The target is the immunity protein Imm1, from an unclassified Streptomyces: MSGQHDRNCAVVYSLDRPTMPSGYRDHELAVGVDRVAQVGALTLALDDGYVSKGSIDRGIGEYMLLGHVREFMPGSEIPIELVRQAVKEFLGNGGEIPTCIEWQEEEF

The starting design is a 73-residue minibinder: MRFMVSRTPSGKLRIRAKLEDDGTIIAKVSYINDPNVYIEVPLDKIDEYNLSEEMKRELREHKLYVKKVLGLQ

Structure prediction before any mutation:
């Protein structure tokens, strides 16, 4: 079982997408990576909230970002290779929803 | 609707933070050990709520974290 130091989160923004009048970006791609277990998880915030849909279930995904644990819902973890592919697609397609993985909606 | 789910560094609170279109950040705050009971607090109005000083401190720190993570330019 990987420890907290092995599970880290980063946020990714597309420079091709606009900034909202409020000054915030109109999107957020959060990327959780567990290098020991070779899995990860993604959330993609656009008009709606999306989270990766995977077959790996280790309960709530806990990934560290700037001293806070970002939580990824149960069933969101996917192989790390697909995480990398999704990030590359996101950056290459102007910040649109990657099609190389499955997504599910997350309610506030 | 853009939101995130995080735990504070103390490990005591789970915070679901939502960014509204007008730039307001609304937080649903619960204790980790009591997840079905929560309050909704606009992060710009923390001091206007009848909350413990400990919770106010954690929410103020979380406000700074959320603004950084949500990409305020």

The binder's first strand pairs with the target strand carrying Val69 and Glu71, while binder arginines form salt bridges with target Glu62 and Glu71. The binder's helix lies against target Leu65, Leu66 and His68, and the target's Tyr24 and terminal Phe108 offer further aromatic surfaces. All structures and outcomes here are predictions, with no experimental measurements behind them.

The first mutant, with threonine in place of binder Val5, is computed to be favorable. Both residues pack against target Glu71 and share a backbone hydrogen bond with it, so the contacts do not explain the gain. Threonine keeps valine's strand-friendly branching while adding polarity. This mutant becomes the parent sequence, the running best on which new substitutions are made and judged.

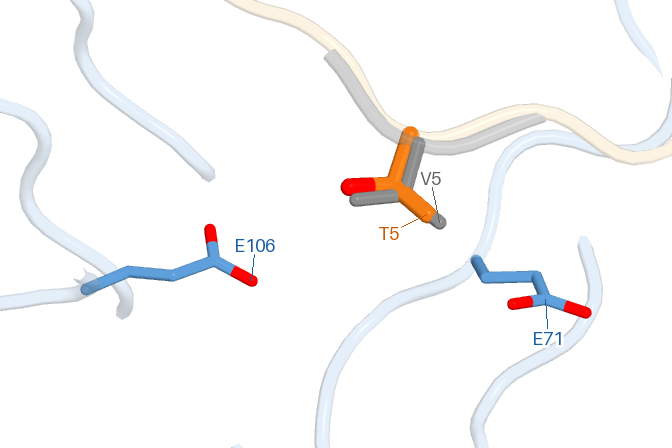
Threonine in place of Val5 near target Glu71 and Glu106, with the old side chain gray, the new one orange and target residues blue. Throughout, dashed lines are the polar contacts of just the one model drawn; the text goes by what most predictions agree on, which may be fewer bonds.

Proline in place of Ser6, with lysine in place of Arg7, underperforms badly in silico. Ser6 only grazes the target, but Arg7 forms salt bridges with target Glu62 and Glu71 and pairs with the backbone of target Val69. The mutant has no reliable pose. Proline may distort the strand, and lysine may fail to span both glutamates.

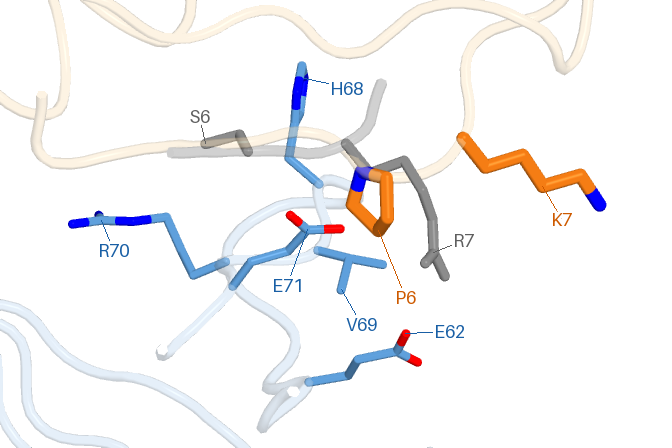
Proline and lysine in place of Ser6 and Arg7, overlaid on the parent's pose near target Glu62, Val69 and Glu71.

Tyrosine in place of both Lys68 and Gly71 is computed to be strongly unfavorable. In the parent, Lys68 rests on target Leu66, and Gly71 sits just past the helix, brushing target Tyr13 and Arg25. The mutant cannot be placed with confidence. There may be too little room for the rings, or the turn may need glycine's flexibility.

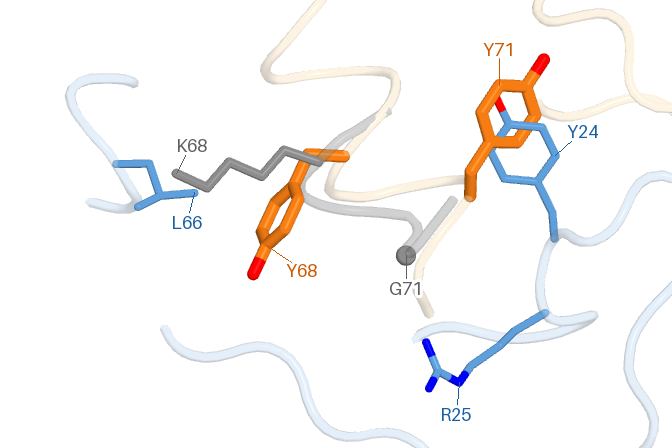
Tyrosines in place of Lys68 and Gly71, overlaid on the parent's pose near target Tyr24, Arg25 and Leu66.

Alanine in place of binder Val69 underperforms by a wide margin in silico. This helix valine packs against target Leu65, and its backbone hydrogen-bonds to target Tyr13. With alanine, no convincing pose emerges. Since alanine could make the same backbone bond, the missing nonpolar bulk is the likelier cause.

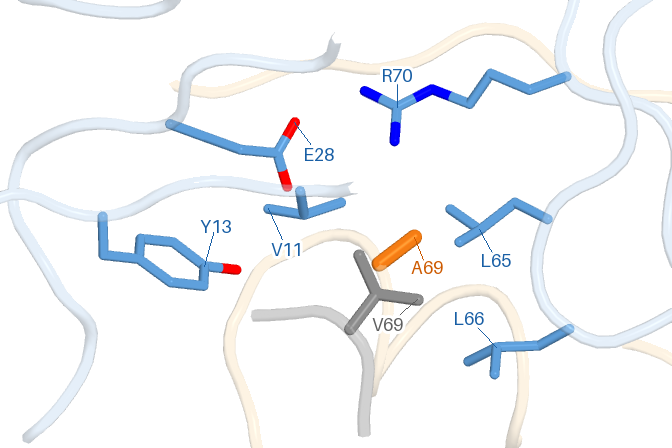
Alanine in place of binder Val69, among target Val11, Tyr13, Leu65 and Leu66.

In the binder's third strand, alanine in place of Ile26 is computed to be unfavorable. Either residue only skims target Phe108, and binder His62 even gains a hydrogen bond to target His68. The contacts leave the loss unexplained, though isoleucine may better support the binder's own sheet.

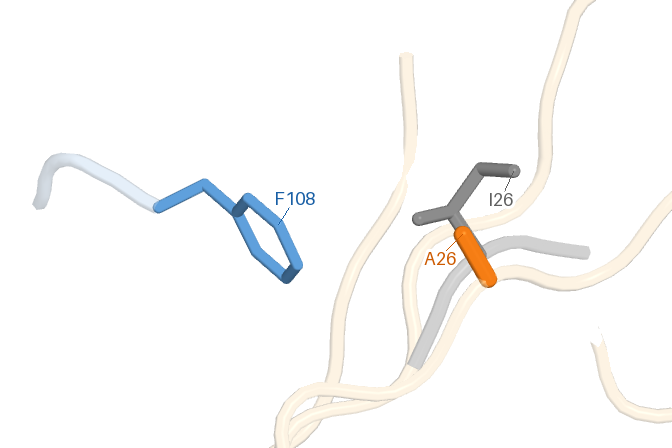
Alanine in place of Ile26, near target Phe108.

Next door, arginine in place of Ile25 underperforms heavily in silico. Both side chains lie against target Tyr24, but contacts shift elsewhere. Binder Met4, Val69 and Leu70 gain packing, while binder Phe3, Arg16 and Lys18 lose contacts along the target's tail, Glu106 to Phe108. A long, charged side chain here may change how the whole sheet sits.

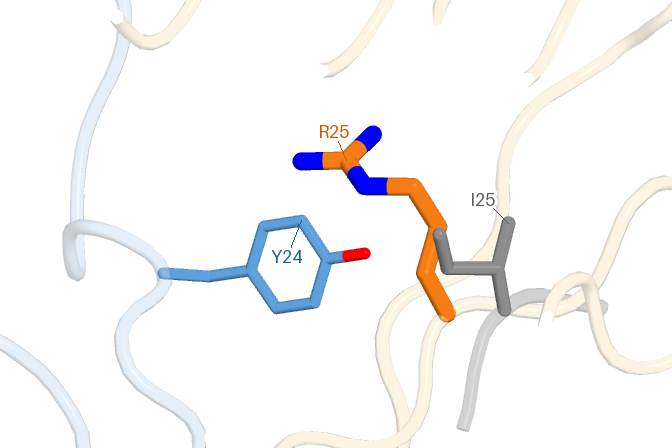
Arginine in place of Ile25, beside target Tyr24.

Lysine in place of Arg2, together with leucine in place of Tyr65, is computed to be highly unfavorable. Near the binder's N-terminus, lysine keeps the hydrogen bonds to the backbone of target Arg25 and His27 but stops packing against Arg25. In the helix, leucine still meets target Leu66 and His68, and binder Gln73 gains a backbone bond to target Gly23. These modest changes hardly explain so large a drop, and neither substitution can be singled out.

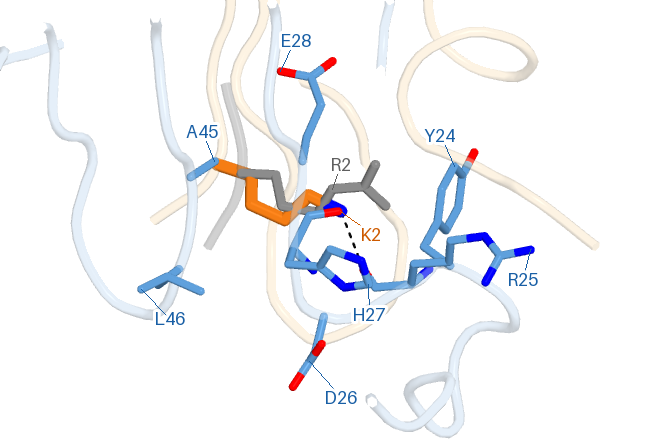
Lysine in place of Arg2, near target Arg25, His27, Glu28 and Ala45.

The mutant with isoleucine in place of Arg14, in the second strand, underperforms sharply in silico. Arginine packs against target Glu71 and forms a salt bridge with it, whereas isoleucine scarcely reaches it. New contacts from binder Arg7 to target Glu62 and from binder Tyr65 to target Leu65 apparently cannot make up for the lost charge pair.

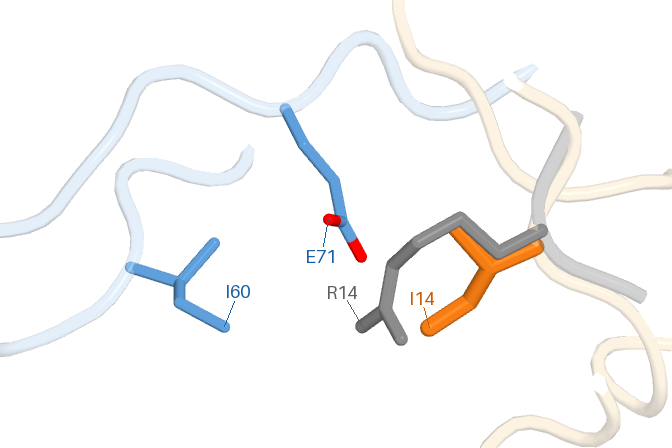
Isoleucine in place of Arg14, near target Ile60 and Glu71.

Combining isoleucine in place of Lys18 with aspartate in place of Ile32 is computed to be very unfavorable. Lys18 reaches from the second strand to target Phe108, and Ile32, in a loop, grazes target Glu71. Neither replacement holds a steady contact. Binder Lys28 also loses its hydrogen bond to Phe108, although binder Arg7 and His62 gain contacts. A looser hold on the tail or an added negative charge near Glu71 could be responsible.

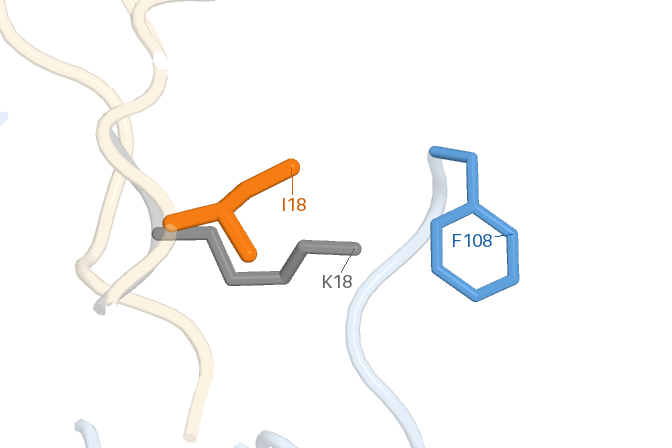
Isoleucine in place of Lys18, near target Phe108.

Phenylalanine in place of both Tyr65 and Leu70, in the helix, outperforms the parent sequence in silico. Phe65 retains packing against target Leu66 and His68 and adds Leu65, while Phe70 takes over leucine's contact with target Tyr24. Binder Arg2 gains a salt bridge to target Glu28, and binder Arg7 adds contacts with target Glu62 and His68. Nonpolar rings plausibly suit these leucine and aromatic surfaces, though the credit belongs to the pair. Both substitutions join Thr5 in the parent sequence.

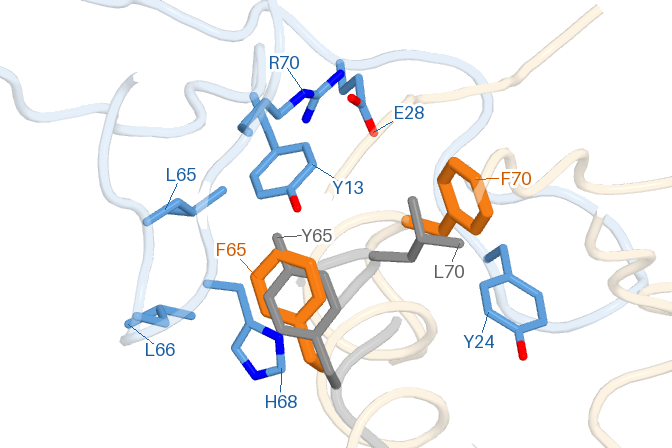
Phenylalanines in place of Tyr65 and Leu70, with target Tyr24, Leu65, Leu66 and His68.

Asparagine in place of Pro9, in the loop after the first strand, is computed to be favorable. Proline simply leans on target His68. Asparagine hydrogen-bonds to the backbone of target Gly67, and its own backbone bonds to His68. Proline has neither a polar side chain nor a backbone NH, which likely explains the difference. Asn9 is carried forward.

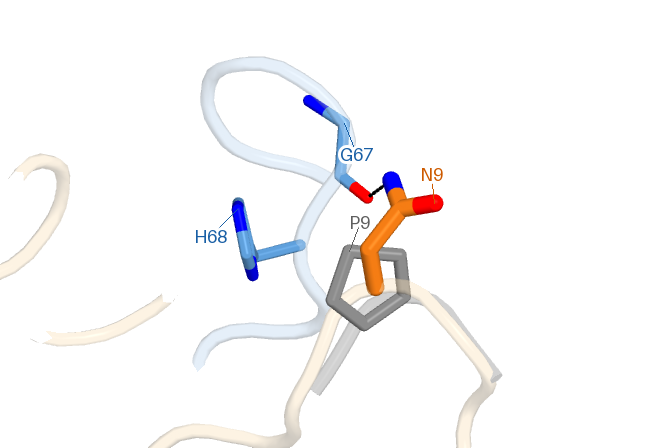
Asparagine in place of Pro9, beside target Gly67 and His68.

Glutamine in place of Lys28, in the third strand, is computed to be about neutral. It still packs against target Phe108 but gives up lysine's hydrogen bond to that residue's backbone, and binder Arg16 loses its bond to target Glu107. These bonds seem to contribute little. The parent sequence keeps Lys28.

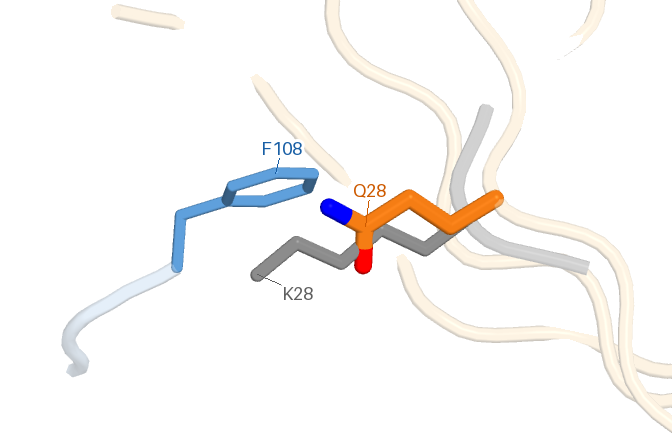
Glutamine in place of Lys28, beside target Phe108.

Lysine in place of binder Phe65 underperforms severely in silico. The ring covers target Leu65, Leu66 and His68, and without it the mutant finds no dependable pose. A flexible, charged side chain is probably a poor match for this largely nonpolar patch.

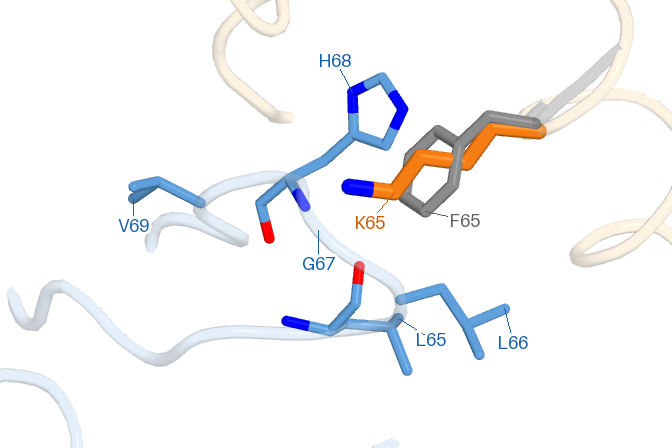
Lysine in place of Phe65, overlaid on the parent's pose near target Leu65, Leu66 and His68.

Aspartate in place of Ile32, now with tyrosine in place of Gln73, is computed to be unfavorable. The binder's terminal glutamine hydrogen-bonds to target Thr19 and Gly23 and packs against target Arg25, while tyrosine only brushes the latter two. Asp32 again has no steady contact, and binder Arg7 loses its packing against target Glu62. The lost terminal bonds may matter, but aspartate is never tested alone and could share the blame.

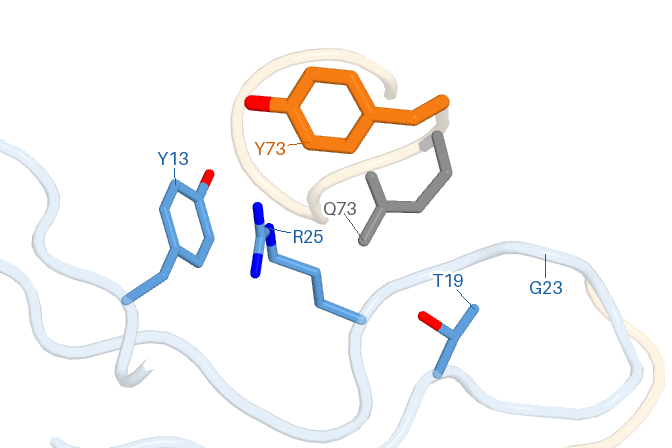
Tyrosine in place of Gln73, near target Thr19, Gly23 and Arg25.

Lysine in place of Arg16, with glutamine in place of Lys28, roughly matches the parent sequence in silico. Both sheet positions lose their hydrogen bonds to the backbone of the target's tail but still lie against its Phe108, again suggesting that those bonds are dispensable. Neither substitution is kept.

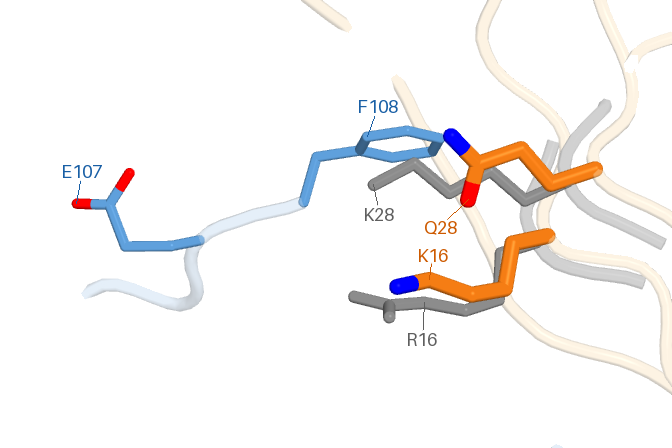
Lysine and glutamine in place of Arg16 and Lys28, near target Glu107 and Phe108.

Lysine in place of Arg16 on its own is also computed to be about neutral. Here lysine makes only glancing contact with target Glu107 and Phe108, so even arginine's packing there appears to matter little. The parent sequence is unchanged.

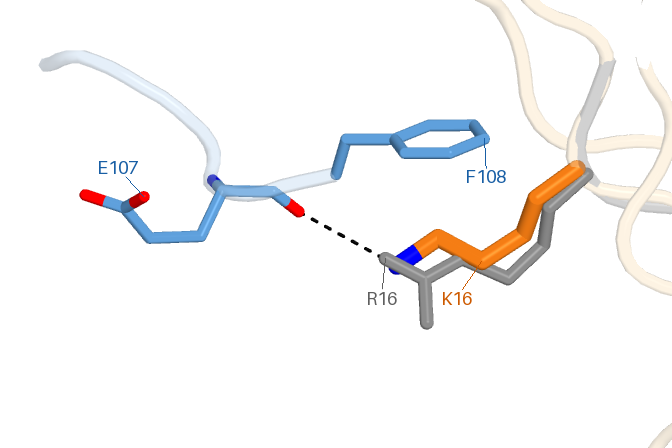
Lysine in place of Arg16, near target Glu107 and Phe108.

Tyrosine in place of Thr5, with valine in place of binder Gly23, underperforms greatly in silico. Thr5 pairs with target Glu71, and the glycine, in the third strand, lightly touches target Ser22 and Tyr24. No trustworthy pose remains. Tyrosine might crowd the paired strands, or valine might strain a backbone shape that glycine allows.

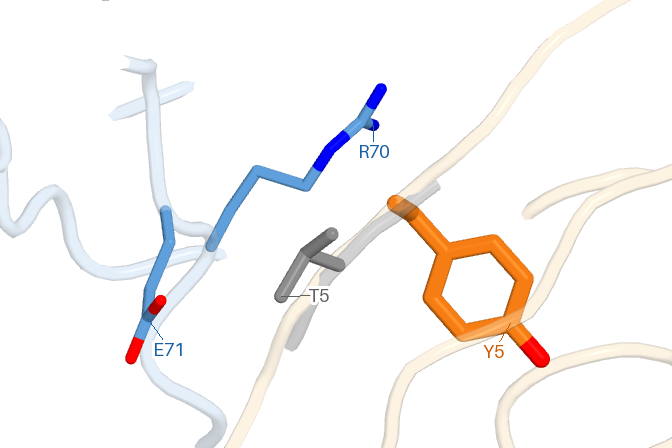
Tyrosine in place of Thr5, overlaid on the parent's pose near target Arg70 and Glu71.

The best design overall carries Thr5, Asn9, Phe65 and Phe70, and far outperforms the starting design in silico: MRFMTSRTNSGKLRIRAKLEDDGTIIAKVSYINDPNVYIEVPLDKIDEYNLSEEMKRELREHKLFVKKVFGLQ

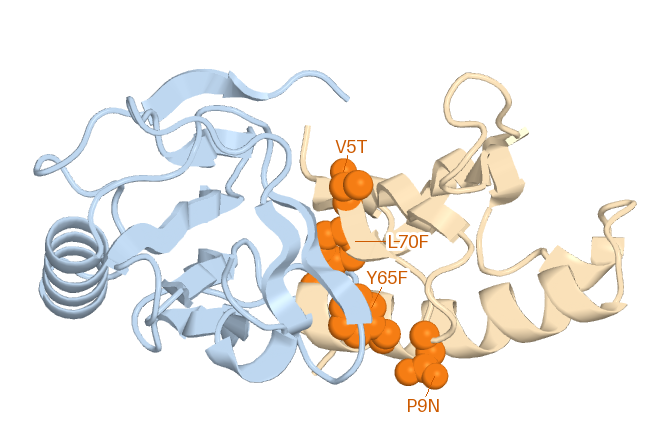
The final complex, with the target pale blue, the binder pale orange and side chains that differ from the start as orange spheres.

Against Imm1, the predictions favor a binder strand that pairs with target Val69 and Glu71, with a small, branched threonine at binder position 5 and a hydrogen-bonding asparagine at 9. Arginines at binder positions 7 and 14 answer the target's glutamates, with the clearest evidence for Arg14. On the binder's helix, the predictions favor nonpolar bulk: valine at 69 against target Leu65, and phenylalanines at 65 and 70, tested as a pair, against the target's leucine patch and Tyr24. They also favor keeping binder Ile25 and Ile26, while positions 16 and 28 tolerate lysine and glutamine, respectively.

The changes to avoid, by these predictions, are a positive charge at binder position 25 or 65, trimming 26 or 69 to alanine, and losing the salt bridge at 14. Proline within the pairing strand, tyrosine at 5 or 68, bulk at binder Gly23 or Gly71, aspartate at 32, and replacing binder Arg2, Arg7, Lys18 or Gln73 also look risky, though each is seen only alongside another substitution.